Interviewer: The target is bacterial trigger factor, possibly just one domain: MQIIDEEVKKTLEIFKVLELKPAQTKEHVEKLKNVLLMDMVAEAFAEKGQMVENASFTQDDIEDFLTDNYDEAEIAEILSRVSRDVVVEYFSKTLKGASDDVIERVNAILTSKFE

The starting antibody Fv is: VH: QVQLQQSGPGLVKPSGTLSLTCAVSGASMSRRMYFSWVRQSPGRGLEWIGGIYVIEIPFYSPSLKSRVTMSVDQPKNQFSLHLTSVTAADTAVYYCARVLRPVSYWGQGTLVTVSS VL: DIQLTQSPSSLSVSVGDRVTITCRASQALYGYLAWYQQKPGKAPKLLLYAASKLQSGVPSRFSGSGSGTDFTLTISSLQPEDFATYYCQHYALRWFFGGGTKVEIK

The two are predicted to dock like this:
């Protein structure tokens, strides 16, 4: 799904703003992508009154479920909220110590049009 | 049913600090929850003040950030707003709100008057 | 910061009229736009989210459209309970509200 890749790019830009060295960046990217996908599924299943029963969903399976149940605007909204919550939780220790200027830059990345 | 109940003084002296608390009932706070404060003055529209995650990561309106702080008391299931150095321009109805998908839970509103 | 400009600032209309309210954003919102109704002395009530999705319990005479920077709220046939002020909102970590549109009885 193209918008998940775009949200992952935002996360990498946040790494730069937080001055974190991207050790094992490929592994971080895949781990973050998997967390985003699973949280989107969990959110969508909860909204539809379903339970997540399989741990072996592929990305294509997840994307098919989302596109079968939601339009593009709904998927974008779910992804945006889930990615914000995941990003804030993932960087919570760093964000607690960050200056207001850094927090404002992170917020701008999260809420901007990223190209 | 999630409900937001506001408390705090309705009268604040100029140069003082406005302090409000919002109690959450119907659900326990968890790490991913995000709560906001919004105000509305007579004749003006709605103005977002800021929001805070339960893990105490705040995001403030740029116009107010120098005077605003927010906090979470997770054991009491409450979150709070503090706005310092108030003037008559801060007279407004203040609302707390729960940021979910999208926010559908609002407190009852508290009129705060800044007056000598 | 994102600026949301609502038009018109007020309307004088009759029951049964079709009402159209616009919200223009200073930059693209990716469809993260909500509409609220507010009556005097009450908190805002969510009508629509994701530009066009009706919140549960909201009558189908309310509809929303738009993407990018231009968004519209439509009331297909105004009812007496629809006289209120309407706000658009961009919702992300930071929130931005439009200036409001007061819908009044003619």
């Amino acid at each position: 799904m193209q918008i998940i890749d775009e949200e992952v790019k935002k996360t990498l830009e946040i790494f730069k703003v937080l001055e974190l060295k991207p050790a094992q960046t490929k592994e971080h990217v895949e781990k973050l992508k998997n967390v985003l996908l699973m949280d989107m599924v969990a959110e969508a299943f909860a909204e539809k009154g379903q339970m997540v029963e399989n741990a072996s969903f592929t990305q294509d399976d997840i994307e098919d479920f989302l596109t079968d149940n939601y339009d593009e605007a709904e998927i974008a909204e779910i992804l945006s909220r889930v990615s914000r919550d995941v990003v804030v939780e993932y960087f919570s220790k760093t964000l607690k110590g960050a200056s207001d200027d850094v927090i404002e830059r992170v917020n701008a990345i999260l809420t901007s049009k990223f190209e | 049913q999630v409900q937001l109940q506001q408390s705090g003084p309705g009268l604040v002296k100029p140069s003082g600090t406005l302090s409000l608390t919002c109690a959450v009932s119907g659900a326990s706070m968890s790490r991913r929850m995000y709560f906001s404060w919004v105000r509305q003055s007579p004749g003006r529209g709605l103005e977002w003040i800021g929001g805070i995650y339960v893990i105490e990561i705040p995001f403030y309106s740029p116009s107010l950030k120098s005077r605003v702080t927010m906090s979470v008391d997770q054991p009491k299931n409450q979150f709070s707003l503090h706005l310092t150095s108030v003037t008559a321009a801060d007279t407004a109805v203040y609302y707390c709100a729960r940021v979910l998908r999208p926010v559908s839970y609002w407190g009852q509103g508290t009129l705060v008057t800044v007056s000598s | 910061d994102i600026q949301l400009t609502q038009s018109p600032s007020s309307l004088s209309v009759s029951v049964g009229d079709r009402v159209t309210i616009t919200c223009r954003a200073s930059q693209a919102l990716y469809g993260y736009l909500a509409w609220y109704q507010q009556k005097p002395g009450k908190a805002p009530k969510l009508l629509l989210y994701a530009a066009s999705k009706l919140q549960s319990g909201v009558p189908s005479r309310f509809s929303g459209s738009g993407s990018g920077t231009d968004f519209t709220l439509t009331i297909s046939s105004l009812q007496p309970e629809d006289f209120a002020t309407y706000y658009c909102q961009h919702y992300a970590l930071r929130w931005f509200f439009g200036g409001g549109t007061k819908v009044e009885i003619k």

How does it sit?

Designer: Across a largely helical surface. H: and L: mark the antibody's heavy and light chains, each numbered sequentially; unprefixed residues are the target's. CDR-H1 arginines pair with Asp39 and Glu89, CDR-H2 covers Val88, and the light chain stretches from Asp71 to Lys113. Nothing has been measured: structures and binding effects alike are a model's predictions.

Interviewer: What do H:P102S and L:K53R do?

Designer: The variant ranks better and becomes the baseline. In CDR-L2, L:Arg53 forms a salt bridge with Glu74, whereas lysine paired with Asp71. H:102 makes no lasting contact either way, but removing proline may let CDR-H3 form its new backbone hydrogen bonds to Arg84. Either mutation could be responsible.

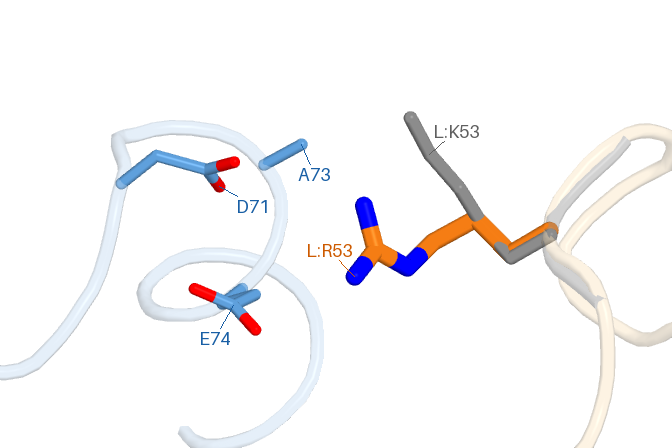
L:K53R near Asp71, Ala73 and Glu74, old binder overlaid on the new pose; old side chains are gray, new ones orange, target residues blue. Dashes in these pictures mark polar contacts in a single prediction; the description keeps to bonds found in a majority of the models.

Interviewer: And L:Y30S with L:Y49W?

Designer: The ranking holds level, so the baseline stays. In CDR-L1, serine gives up tyrosine's contact with Lys113 but hydrogen-bonds to Thr111's backbone. The framework tryptophan lies against Glu77, as tyrosine did.

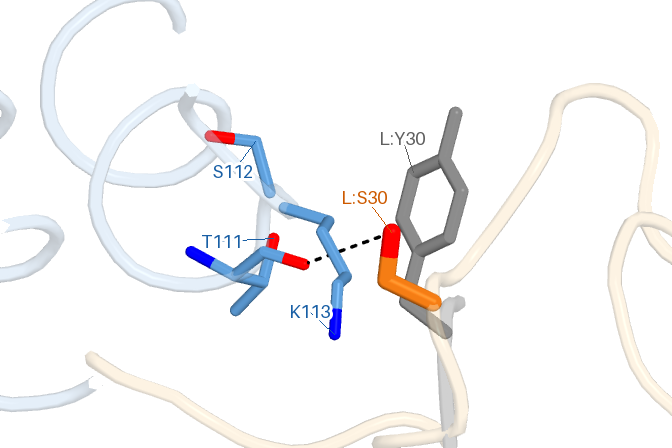
L:Y30S with Thr111, Ser112 and Lys113.

Interviewer: How about H:Y53L and H:V99E?

Designer: The modelled interaction gets much weaker, and both are dropped. H:Glu99 gains a salt bridge from CDR-H3 to Arg84, which valine only grazed. But H:Leu53 keeps just Val88, losing tyrosine's hydrogen bonds to Arg84 and Asp85 and its packing against Asp85. That loss may outweigh the gain.

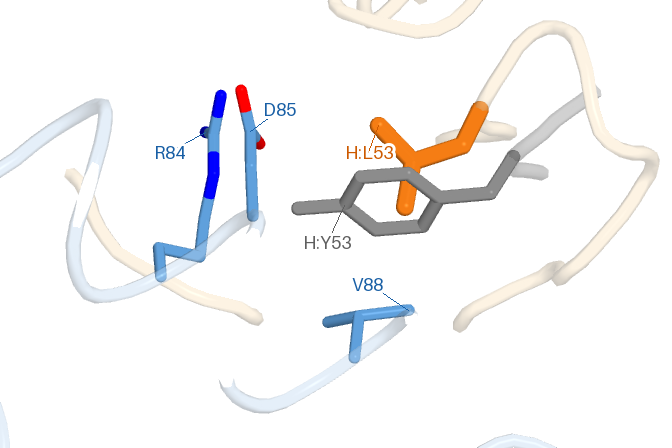
H:Y53L with Arg84, Asp85 and Val88.

Interviewer: What about H:I57T, H:F59W and L:R53L?

Designer: They rank far worse, with no reliable pose to interpret. In the baseline, H:Ile57 and H:Phe59 share Val88, while L:Arg53 pairs with Glu74. Added polarity, added bulk or lost charge could each hurt.

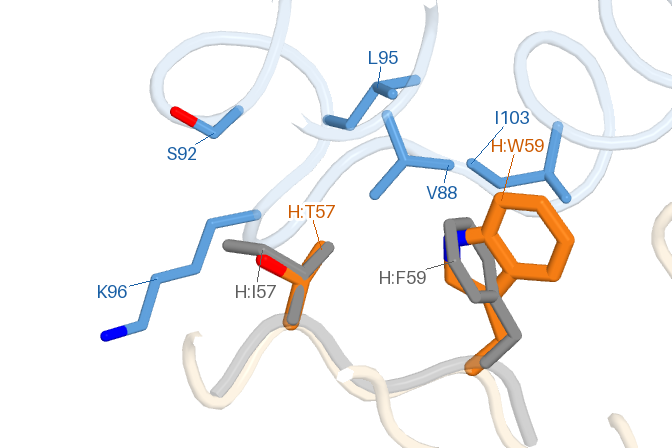
H:I57T and H:F59W overlaid on the earlier pose, near Val88, Leu95 and Ile103.

Interviewer: And H:I57Y with L:R53Q?

Designer: This variant falls far behind in the prediction, and its placement is also uncertain. Tyrosine may crowd isoleucine's spot against Val88, Ser92 and Lys96, and neutral glutamine cannot keep the Glu74 salt bridge.

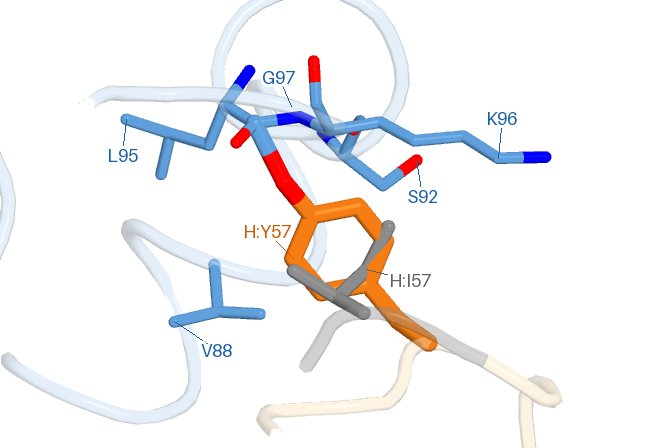
H:I57Y with Val88, Ser92 and Lys96.

Interviewer: What happens with H:I57V and H:V99E?

Designer: They are predicted to boost binding, and both are carried forward. The smaller valine keeps all three of isoleucine's partners, and neighboring H:Glu56 gains a backbone hydrogen bond to Lys96. H:Glu99 again pairs with Arg84, which suggests H:Y53L caused the earlier drop.

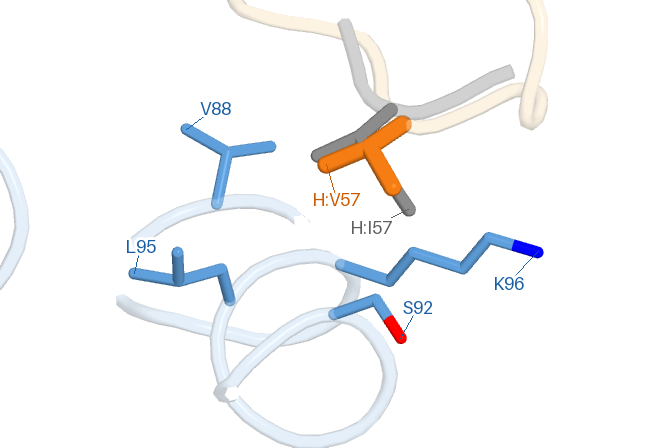
H:I57V with Val88, Ser92 and Lys96.

Interviewer: How do H:Y53F and L:H90D fare?

Designer: About the same, so neither is kept. Phenylalanine loses tyrosine's hydrogen bonds but rests against Arg84 and Val88. Given the leucine result, the ring seems to matter more than the hydroxyl. In CDR-L3, aspartate touches Thr111 just as histidine did.

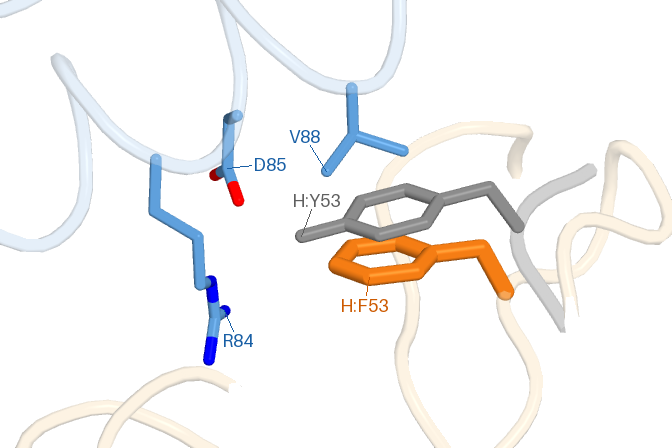
H:Y53F with Arg84, Asp85 and Val88.

Interviewer: What of H:Y34R, H:F59Y and L:Y32R?

Designer: They are predicted to destabilize the complex severely, and no trustworthy pose emerges. H:Tyr34 grazed Arg84, so arginine there might be repelled. H:Phe59 covered the nonpolar Val88, Leu95 and Ile103, where a hydroxyl may fit poorly. L:Tyr32's ring, against Ser80 and Thr111, is gone too. The blame can't be assigned.

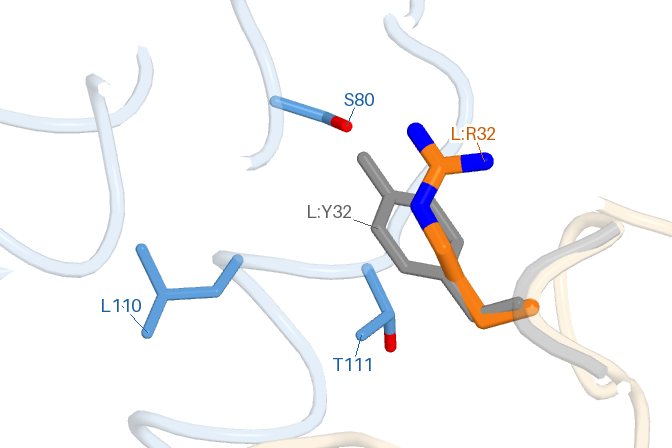
L:Y32R overlaid on the earlier pose, near Ser80, Leu110 and Thr111.

Interviewer: And H:R32K with H:Y34W, both in CDR-H1?

Designer: The ranking is essentially unchanged, and the baseline stands. Lysine preserves the salt bridges to Asp39 and Glu89. The larger tryptophan reaches Arg84 and Val88 and hydrogen-bonds to Asp85, but H:Tyr53 loses its own hydrogen bonds, perhaps cancelling the gain.

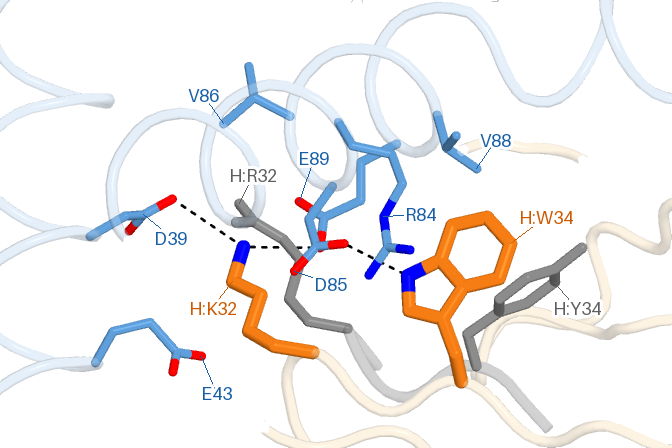
H:R32K and H:Y34W with Asp39, Arg84, Asp85, Val88 and Glu89.

Interviewer: What about H:R32Y and L:Y32W?

Designer: They come out level and are not adopted. H:Tyr32 replaces the salt bridges to Asp39 and Glu89 with hydrogen bonds and packing, so charge seems optional there. L:Trp32 keeps Ser80 and Thr111 and adds Arg84.

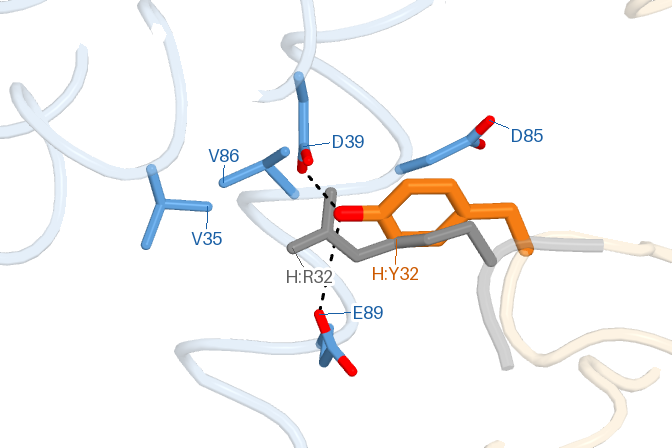
H:R32Y with Asp39, Asp85 and Glu89.

Interviewer: How about H:Y34W, L:G31I and L:R94L?

Designer: The modelled interaction gets stronger, and all three enter the baseline. H:Trp34 again engages Arg84, Asp85 and Val88. L:Ile31 reaches Ala73, where glycine had no lasting contact. L:Leu94 keeps arginine's Ile103 contact and backbone hydrogen bond to Asn107, adding packing against Glu104 and Asn107. Since tryptophan gave no net gain alongside H:R32K, the extra light-chain packing may matter, though no mutation is isolated.

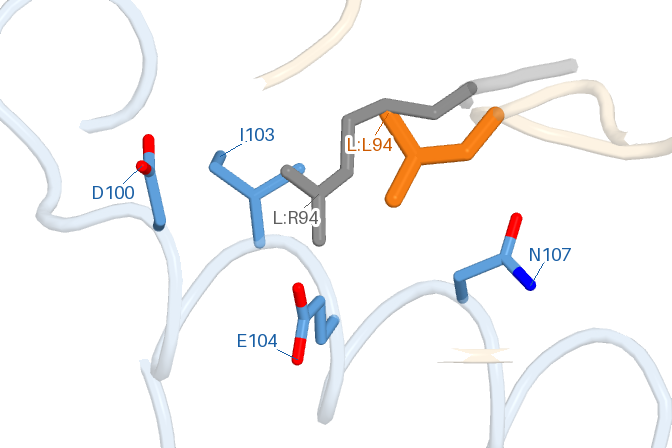
L:R94L with Ile103, Glu104 and Asn107.

Interviewer: And L:L29P, L:Y30L and L:Y49K?

Designer: Predicted binding hardly moves, so the baseline remains. L:Lys49 gains a salt bridge to Glu77 but sits near the like-charged Arg81. Proline only brushes Thr111, as leucine did. L:Leu30 shifts from Ser112 and Lys113 to Thr111, and L:Ile31 loses Ala73. The trades appear to balance.

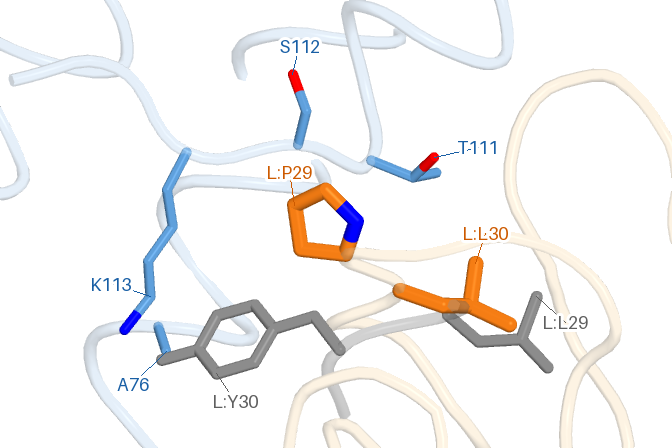
L:Y30L and L:L29P with Thr111, Ser112 and Lys113.

Interviewer: What do L:Y30N and L:I31T do?

Designer: The variant ranks worse. Asparagine trades Ser112 and Lys113 for Thr111, while the smaller, polar threonine loses Ala73 and only skims nearby residues. Serine and leucine were tolerated at L:30, which points tentatively to L:I31T.

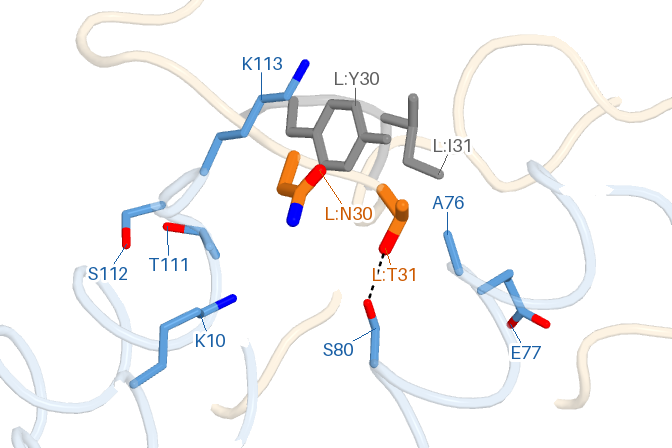
L:Y30N and L:I31T with Ala76, Glu77, Thr111 and Lys113.

Interviewer: How about L:Y30D, L:Y32S and L:L93R?

Designer: They are predicted to diminish binding sharply, and the pose shifts. Aspartate makes only glancing contacts. Serine hydrogen-bonds to Ser80 but loses the ring's packing. L:Arg93 touches Thr111, abandoning leucine's place against Arg84, Val106 and Asn107, possibly repelled by Arg84. The combined loss of packing is a plausible cause.

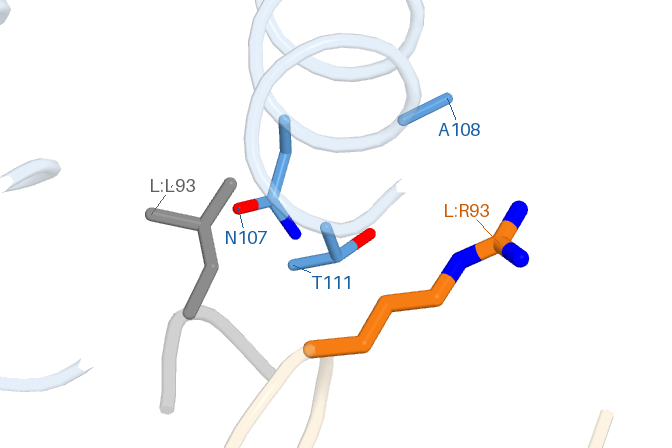
L:L93R near Asn107, Ala108 and Thr111, old binder overlaid on the new pose.

Interviewer: And H:W34F, L:Y30R and L:I31M?

Designer: They come out behind in the prediction. Phenylalanine lacks tryptophan's reach and hydrogen-bond donor, and makes no lasting contact. L:Arg30 pairs with Glu7 but approaches the positive Lys10, and methionine moves from Ala73 to Ala76. Losing tryptophan's contacts may be the main cost.

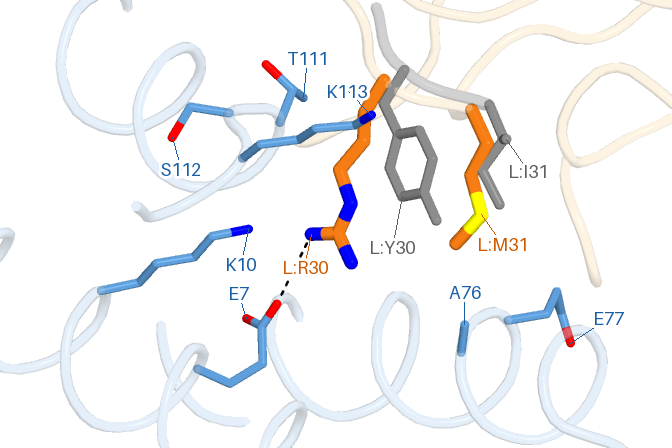
L:Y30R and L:I31M with Glu7, Lys10, Ala76 and Lys113.

Interviewer: Which design leads overall?

Designer: The one carrying H:Y34W, H:I57V, H:V99E, H:P102S, L:G31I, L:K53R and L:R94L. It ranks far better than the start, with a confidently predicted interface: VH: QVQLQQSGPGLVKPSGTLSLTCAVSGASMSRRMWFSWVRQSPGRGLEWIGGIYVIEVPFYSPSLKSRVTMSVDQPKNQFSLHLTSVTAADTAVYYCARELRSVSYWGQGTLVTVSS VL: DIQLTQSPSSLSVSVGDRVTITCRASQALYIYLAWYQQKPGKAPKLLLYAASRLQSGVPSRFSGSGSGTDFTLTISSLQPEDFATYYCQHYALLWFFGGGTKVEIK

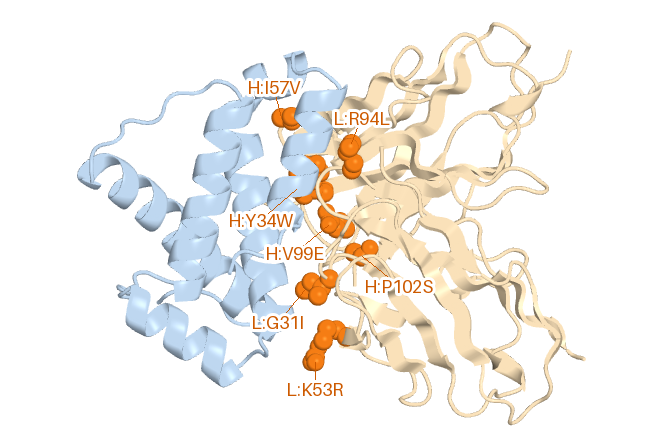
The final complex, target pale blue and binder pale orange, with changed side chains as orange spheres.

Interviewer: So what does this target want?

Designer: The predictions favor tryptophan at H:34 and an aromatic ring at H:53 around Arg84, Asp85 and Val88, with glutamate at H:99 pairing with Arg84. They favor a compact hydrophobic residue at H:57 and phenylalanine at H:59 over the nonpolar patch. On the light chain, they favor isoleucine at L:31, an aromatic at L:32, leucines at L:93 and L:94, and arginine at L:53 facing Asp71 and Glu74. H:32 and L:49 look permissive.

They argue against shrinking the packing rings, removing L:53's charge, polar or bulky residues at H:57, and arginines close to Arg84. Mutations always came in groups, so each preference is an inference.